The target is a bacterial toxin of the PemK/MazF family, part of a type II toxin-antitoxin system. The site on it combines a long loop with neighbouring helices, and the binder is a nanobody.

Target sequence: MPSTTTYEFGNVLLVPFPLSDQSTNKKRPAVVISSGAYHQAHPDLILIAVTSQISTPRFGDLIIQDWQSAGLLKASMIKPAITTIEQKLVIRKLGTLQSSDQQDLHQLLQTILGI

Starting nanobody: QVQLQESGGGLVQPGSSLRLSCAASGFNFKAYFMHWVRQAPGKGPEWVSSISSEGGATNYATSVKGRFSISRDNPSKTLYLQMNSLRPEDSAVYYCARFSFVTGDGLLGGGSYRGQGTQVTVSS

Predicted complex (target, then binder):
């Protein structure tokens, strides 16, 4: 049976990103930061960008410590590039951040989003 | 229990070199980015340098770039900072640190740890 794919905070997804004119899409990993309740009520996901271009974290960046268990192929970090995408545009679920990396992401979001 | 212990500081003249070491234990050292942070009297912490878990990516604060070199030896769980051409403004307590992100005031986040520090004093 086709399952309703459900997304949760901390899921690592492959998405078309960035979408300046959709004709030149690159596939990039991103992490879901929107809640399951949001996904039930809305066709979109709110995502935060992932890059394998490792650098010293600046304010807003997060090192993903256990990238392997999260389904990433390379050491990666989260960048504070937040965007919305329709759930139907997700290419594939790569995995889920481990609980310690999710806790770090929670702290980061509280720091950068003014909440 | 994460432990980080810095050593190698001292009192030196301007233009001298020092090599700081940091012995790590209680965690899987090779899996983590590691950092050097310093704190001068009466000032907040200042990020100095970072190195990726595999050692291939390094970065430096503008004030130390070209003079300091970060390295690591994963088998011995040791982080290093080679400090050349030392200046009086480099005087500080130097901390080996593990963290995943920084706050807006430059402080550490994401399960952060640091050692007790090693004093570096550069004076004529």
């Amino acid at each position: 049976m086709p399952s309703t794919t459900t997304y949760e905070f901390g899921n690592v997804l492959l998405v078309p990103f960035p979408l300046s004119d959709q004709s030149t899409n690159k596939k990039r990993p991103a992490v879901v930061i929107s809640s399951g309740a949001y996904h039930q009520a809305h066709p979109d996901l709110i995502l935060i960008a992932v890059t394998s271009q490792i650098s010293t974290p600046r304010f807003g960046d997060l090192i993903i410590q256990d990238w392997q268990s999260a389904g990433l192929l390379k050491a990666s970090m989260i960048k504070p590039a937040i965007t919305t995408i329709e759930q139907k545009l997700v290419i594939r679920k790569l995995g889920t951040l481990q609980s310690s990396d999710q806790q770090d992401l929670h702290q980061l979001l509280q720091t950068i989003l003014g909440i | 229990q994460v432990q980080l212990q810095e050593s190698g500081g001292g009192l030196v003249q301007p233009g001298s070199s020092l090599r700081l070491s940091c012995a790590a234990s209680g965690f899987n050292f090779k899996a983590y980015f590691m950092h050097w942070v310093r704190q001068a009297p009466g000032k907040g912490p200042e990020w100095v340098s970072s190195i990726s878990s595999e050692g291939g990516a390094t970065n430096y604060a503008t004030s130390v770039k070209g003079r300091f070199s970060i390295s690591r030896d994963n088998p011995s769980k040791t982080l290093y900072l080679q400090m050349n051409s030392l200046r009086p403004e480099d005087s500080a307590v130097y901390y080996c640190a593990r963290f995943s992100f920084v706050t807006g005031d430059g402080l550490l986040g994401g399960g952060s740890y640091r050692g007790q520090g090693t004093q570096v004093t550069v004076s004529s």

All structures and binding effects here come from computation, not experiment. Residues are numbered sequentially along each chain, not by an antibody scheme. Each step modifies the best design so far, and only improvements are carried forward.

## Step 1: S100I/G104S

How does S100I/G104S affect the bound state? It is predicted to be strongly destabilised. In the binder's CDR3, S100 pairs backbone to backbone with target I63 and hydrogen-bonds to target Q65 and D104, while G104 only grazes target F59. The variant has no reliable pose, plausibly because isoleucine adds bulk and removes a hydroxyl, though the substitutions are not separated.

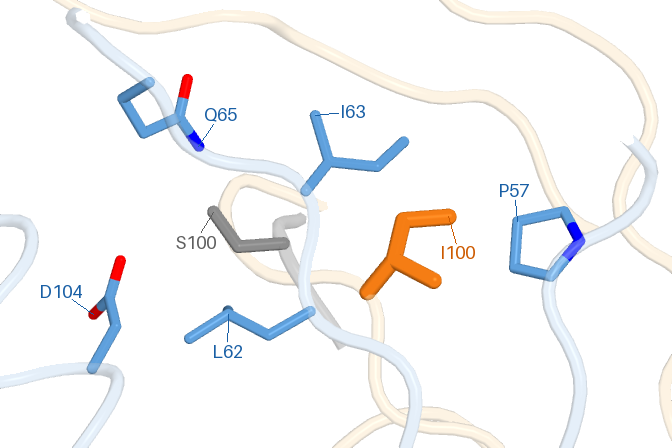
S100I near target I63, Q65 and D104, with the old side chain gray, the new one orange and target residues blue. Each close-up shows one of several predicted models, with close polar atoms joined by dashes; the text goes by what most predictions agree on, which may be fewer bonds.

## Step 2: S53N

Which way, if any, does S53N move binding? Sharply upward, in the prediction. The CDR2 serine has no steady contact, whereas asparagine hydrogen-bonds to target W67 and the backbone of Q65, probably thanks to its longer reach. Binder F33 also gains packing against both residues. S53N is kept.

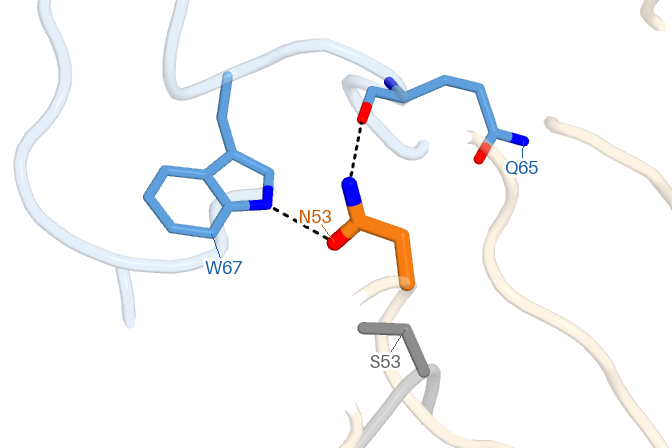
S53N beside target Q65 and W67.

## Step 3: N53Q/G104M

Is N53Q/G104M expected to enhance or reduce affinity? To reduce it greatly. Glutamine keeps asparagine's hydrogen bonds and methionine rests against target F59, but binder F33 loses its packing with target Q65 and W67, as does binder E54 with W67. The longer amide may hold its partners at its neighbours' expense.

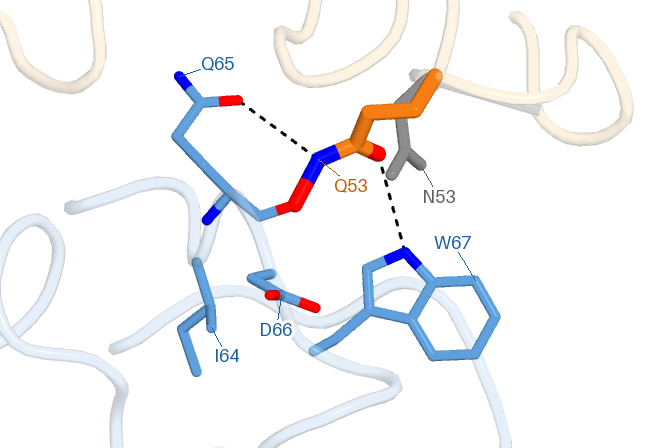
N53Q with target I64, Q65, D66 and W67.

## Step 4: N59V/F99V

What does N59V/F99V do to the complex? The modelled complex is much less stable. Binder N59 hydrogen-bonds to the backbone of target I54 and touches S55, while binder F99 lies against target P57 and bonds to Q65 through its backbone. Valine offers neither an amide nor a broad ring, which may be why no convincing pose emerges.

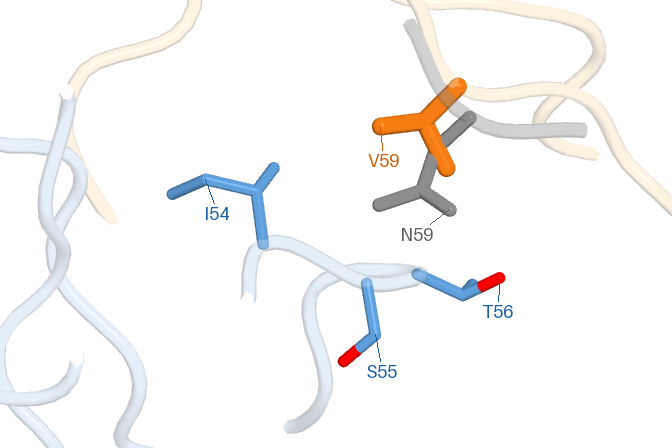
N59V next to target I54, S55 and T56.

## Step 5: F33E

In what direction does F33E shift binding? Predicted binding falls steeply. This CDR1 phenylalanine nestles among target I63, Q65, W67 and A75. Glutamate leaves the pose uncertain, probably because a charge is a poor replacement for a ring on this largely hydrophobic patch.

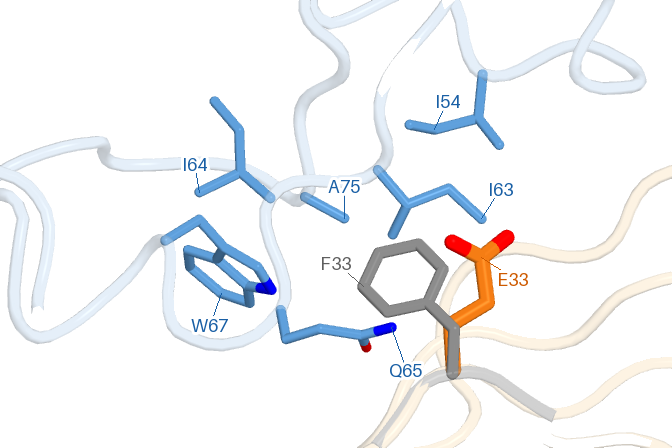
F33E laid onto the earlier design's pose, among target I63, Q65, W67 and A75.

## Step 6: G111S

Should G111S raise or lower affinity? It is expected to do neither. Binder G111 only brushes target D104, and serine finds no lasting partner. Binder N53 loses its hydrogen bond to the target Q65 backbone, with no evident cost. Glycine stays.

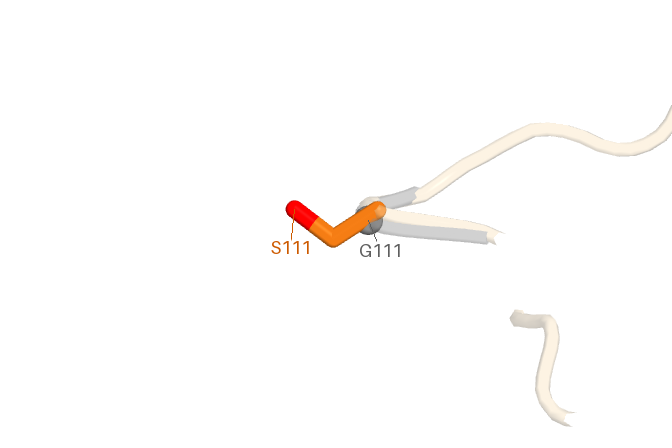
G111S, with no target residue close enough to be drawn.

## Step 7: N59L/F101M/G110Y

How does the bound state respond to N59L/F101M/G110Y? Its computed stability is about the same. Leucine trades a hydrogen bond to target I54 for packing, methionine retains phenylalanine's contacts with target L62, Q107 and L108, and tyrosine leans on Q107. Elsewhere, binder V102 gains packing while E54 and S100 lose some. Gains and losses may cancel, and the set is not kept.

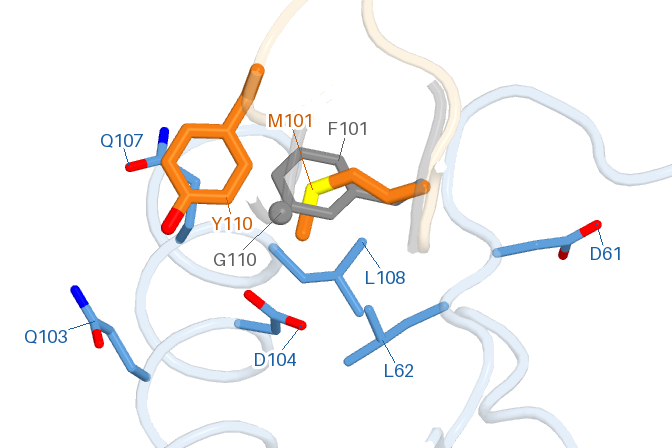
F101M and G110Y with target L62, D104, Q107 and L108.

## Step 8: Y32N/S100Q

Where does Y32N/S100Q take binding? Far downward, by prediction, with no dependable pose. Binder Y32 and S100 both engage target Q65, one by packing and the other by hydrogen bonding. Removing the ring or crowding the serine's space could each be responsible.

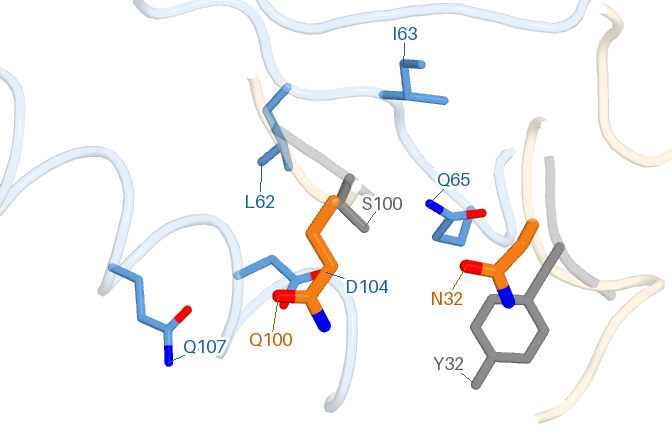
S100Q and Y32N near target I63, Q65 and D104.

## Step 9: F33M/E54V/S100N

Would F33M/E54V/S100N strengthen or weaken affinity? It is expected to weaken it severely. Binder F33 and E54 both touch target W67, and binder S100 bonds to target I63, Q65 and D104. With all of them changed and no trustworthy pose, the blame cannot be assigned.

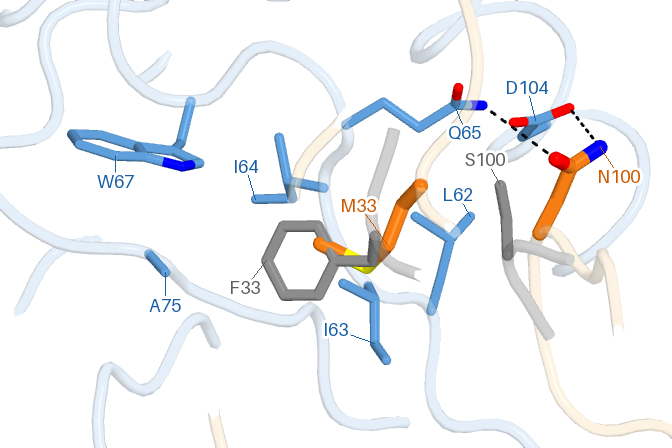
F33M and S100N with target I63, Q65, W67 and D104.

## Step 10: S100G

What is the impact of S100G on the bound state? A large predicted destabilisation, with no settled pose. Glycine adds no bulk and could in principle still pair with the backbone of target I63. That suggests the serine hydroxyl itself matters, as a partner for target Q65 and D104.

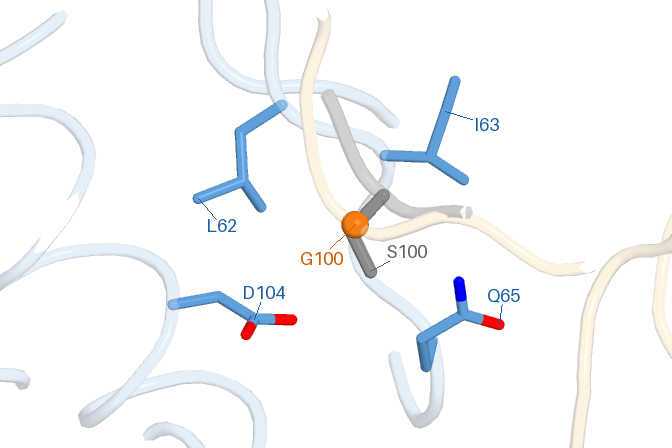
S100G beside target L62, I63, Q65 and D104.

## Step 11: F33P/N53S

Does F33P/N53S move binding up or down? Computed binding drops a long way. N53S undoes the earlier gain, leaving the starting design plus F33P, which cannot be placed reliably. Proline lacks both an aromatic ring and a backbone NH, so it may disrupt packing on target I63 and the hydrogen bond to Q65.

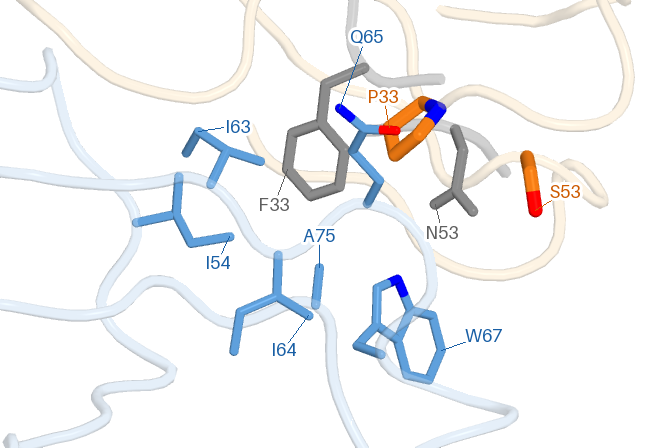
F33P and N53S among target I63, Q65, W67 and A75.

## Step 12: V102Q

Is V102Q likely to help or hurt affinity? It is predicted to hurt badly. Binder V102 sits against P57 and R58 in the target loop. Glutamine yields no credible pose, perhaps because this spot suits a compact, nonpolar side chain.

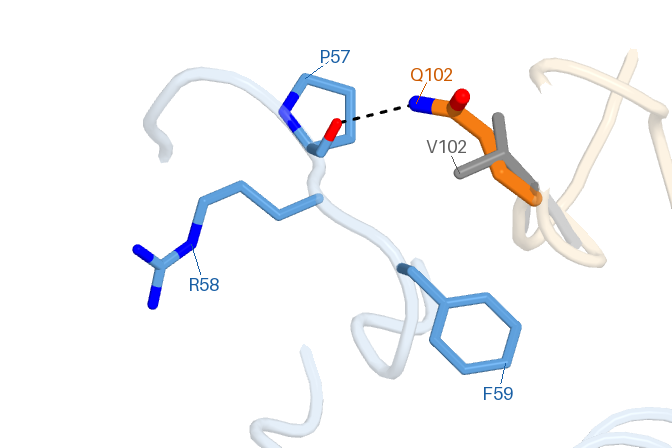
V102Q next to target P57, R58 and F59.

## Step 13: F33P/S100K/G110P

How does the complex fare with F33P/S100K/G110P? It is heavily destabilised in the model, and its pose is unresolved. The binder gives up both the ring facing target W67 and the hydroxyl facing target D104. Those losses could mask any effect at binder G110, which only skims target D104 and Q107.

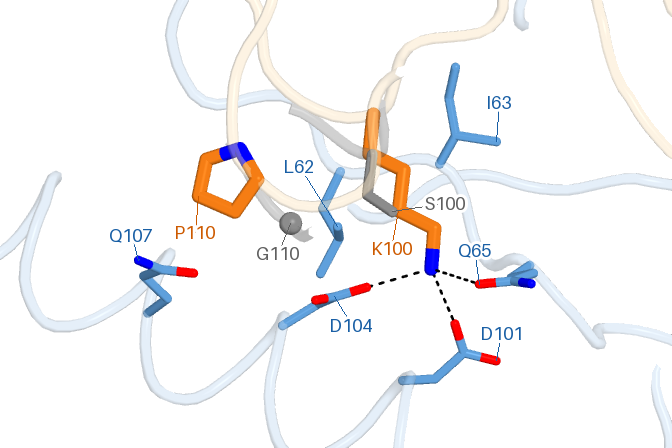
S100K and G110P near target I63, Q65, D104 and Q107.

## Step 14: A31G/E54D

Which way does A31G/E54D push binding? Upward, according to the prediction. Binder residue 31 still only grazes target Q65, and the shorter aspartate touches target W67 as glutamate does. The contacts do not explain the gain. Both substitutions are carried forward.

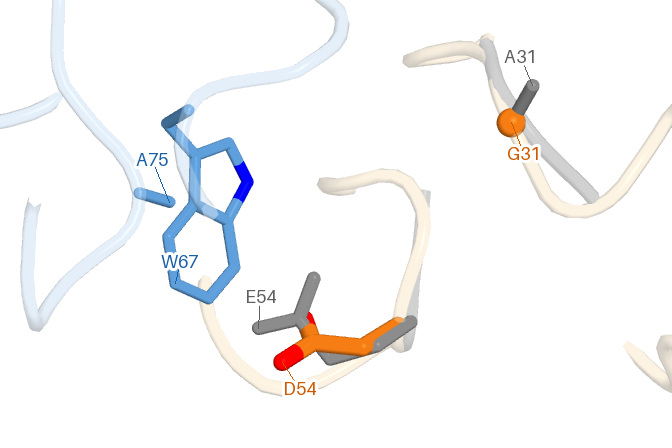
E54D and A31G with target W67 and A75.

## Step 15: H35Y/N53Y/V102Y

Should H35Y/N53Y/V102Y enhance or reduce affinity? A large reduction is expected. Tyrosines replace a histidine lightly touching target I63, the asparagine bonded to target Q65 and W67, and the valine against target R58. Their bulk may not fit, but there is no firm pose to confirm it.

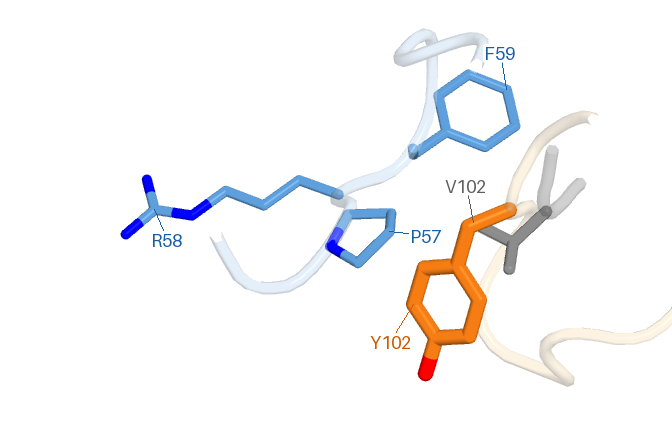
V102Y beside target P57, R58 and F59.

## Step 16: A57T

What effect does A57T have on the bound state? Its predicted stability is essentially unaltered. Alanine and threonine both rest on target I54, and the added hydroxyl finds no hydrogen bond to the target. The best design so far stands.

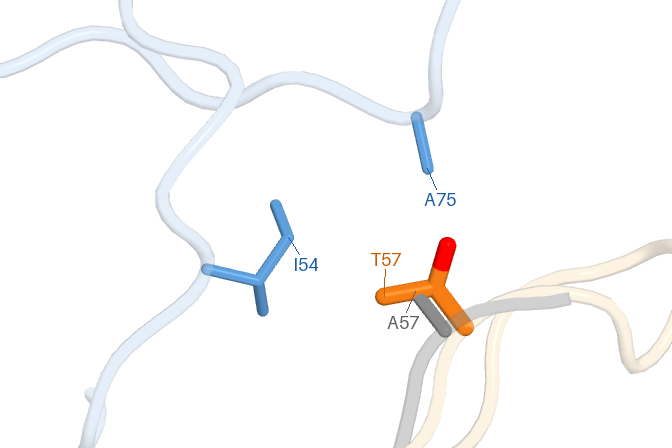
A57T near target I54 and A75.

## Step 17: F33L/V102D/T103V

In what direction does F33L/V102D/T103V send binding? Steeply downward in the model, with no clear pose. Leucine removes the ring facing target I63 and W67, and aspartate puts a charge where valine meets target R58. Either seems a likelier cause than the change at binder T103, which hardly reaches target F59.

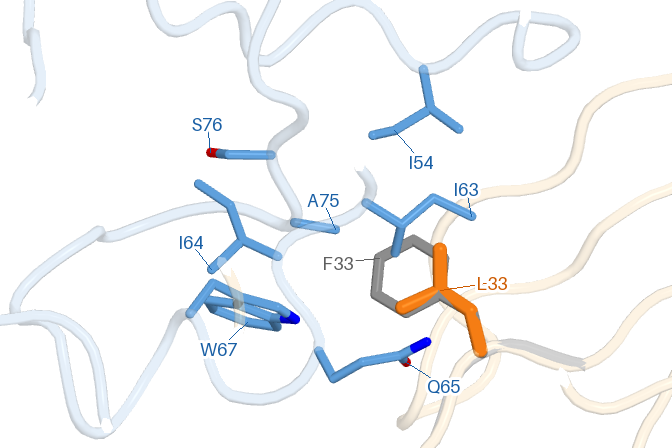
F33L laid onto the earlier design's pose, with target I63, Q65, W67 and A75.

## Step 18: N53L

Does N53L improve or weaken affinity? It is expected to weaken it greatly. Leucine is close to asparagine in size and still touches target W67, but the hydrogen bonds to W67 and the Q65 backbone vanish. Binder D54 and F99 also lose packing. A new backbone hydrogen bond from binder G110 to target Q107 apparently cannot compensate.

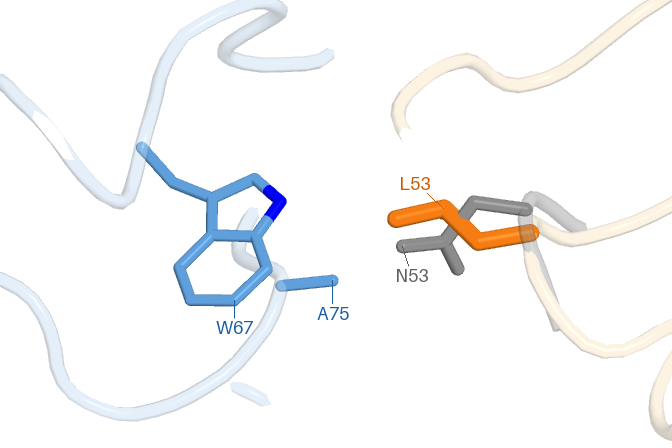
N53L by target W67 and A75, with the old binder laid onto the new pose.

## Step 19: A57T/T103I/G110P

How does A57T/T103I/G110P change the bound state? It is predicted to be stabilised. Threonine stays against target I54, while isoleucine and proline turn glancing contacts into packing on target F59 and Q107, respectively. Binder N59 gains a hydrogen bond to the target S55 backbone, and binder F101 reaches target T111. Since A57T alone is neutral, the gain probably involves the other substitutions or the combination. All are kept.

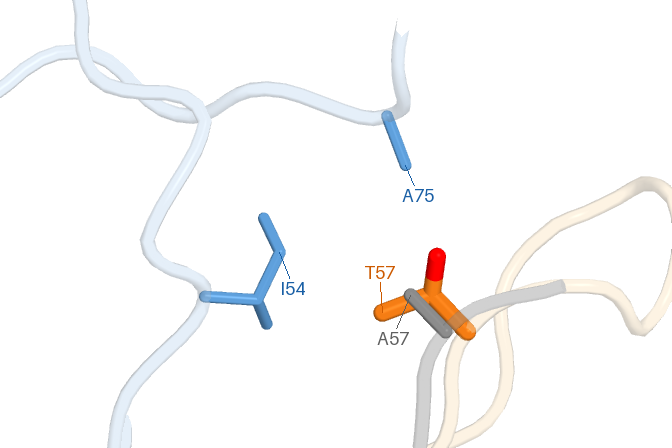
A57T alongside target I54 and A75.

## What this target wants

The best design overall carries A31G/S53N/E54D/A57T/T103I/G110P. It has a confidently modelled interface and is predicted to bind far better than the start.

Final sequence: QVQLQESGGGLVQPGSSLRLSCAASGFNFKGYFMHWVRQAPGKGPEWVSSISNDGGTTNYATSVKGRFSISRDNPSKTLYLQMNSLRPEDSAVYYCARFSFVIGDGLLGPGSYRGQGTQVTVSS

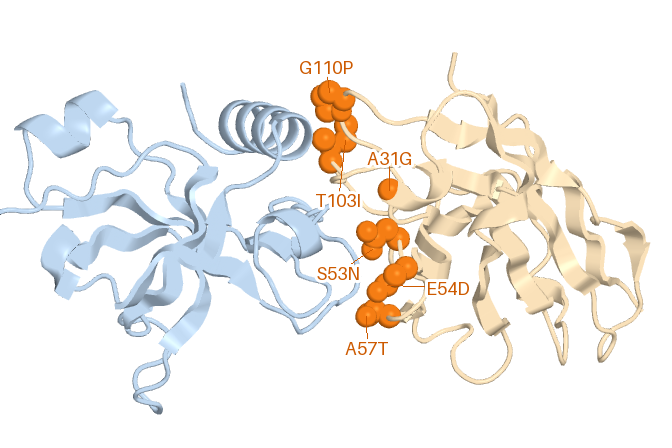
The whole final complex, with the target pale blue, the binder pale orange and side chains that differ from the start as orange spheres.

The predictions favor a binder built around target I63, Q65 and W67. That means an aromatic ring at binder position 33, a small hydroxyl at 100 and asparagine at 53, where both length and hydrogen bonding seem to count. Around this core they favor nonpolar CDR3 packing: F99 and a compact V102 against the target loop, a large hydrophobic side chain at 101 against target L62 and L108, and I103 and P110 at the edges. Among these CDR3 packing positions, only 102 is tested alone.

The changes to avoid are charge or loss of the ring at binder position 33, larger side chains or glycine at 100, loss of the amide at 53, and polar or bulky residues at 102. Positions 57 and 111 appear to tolerate small substitutions with little predicted effect.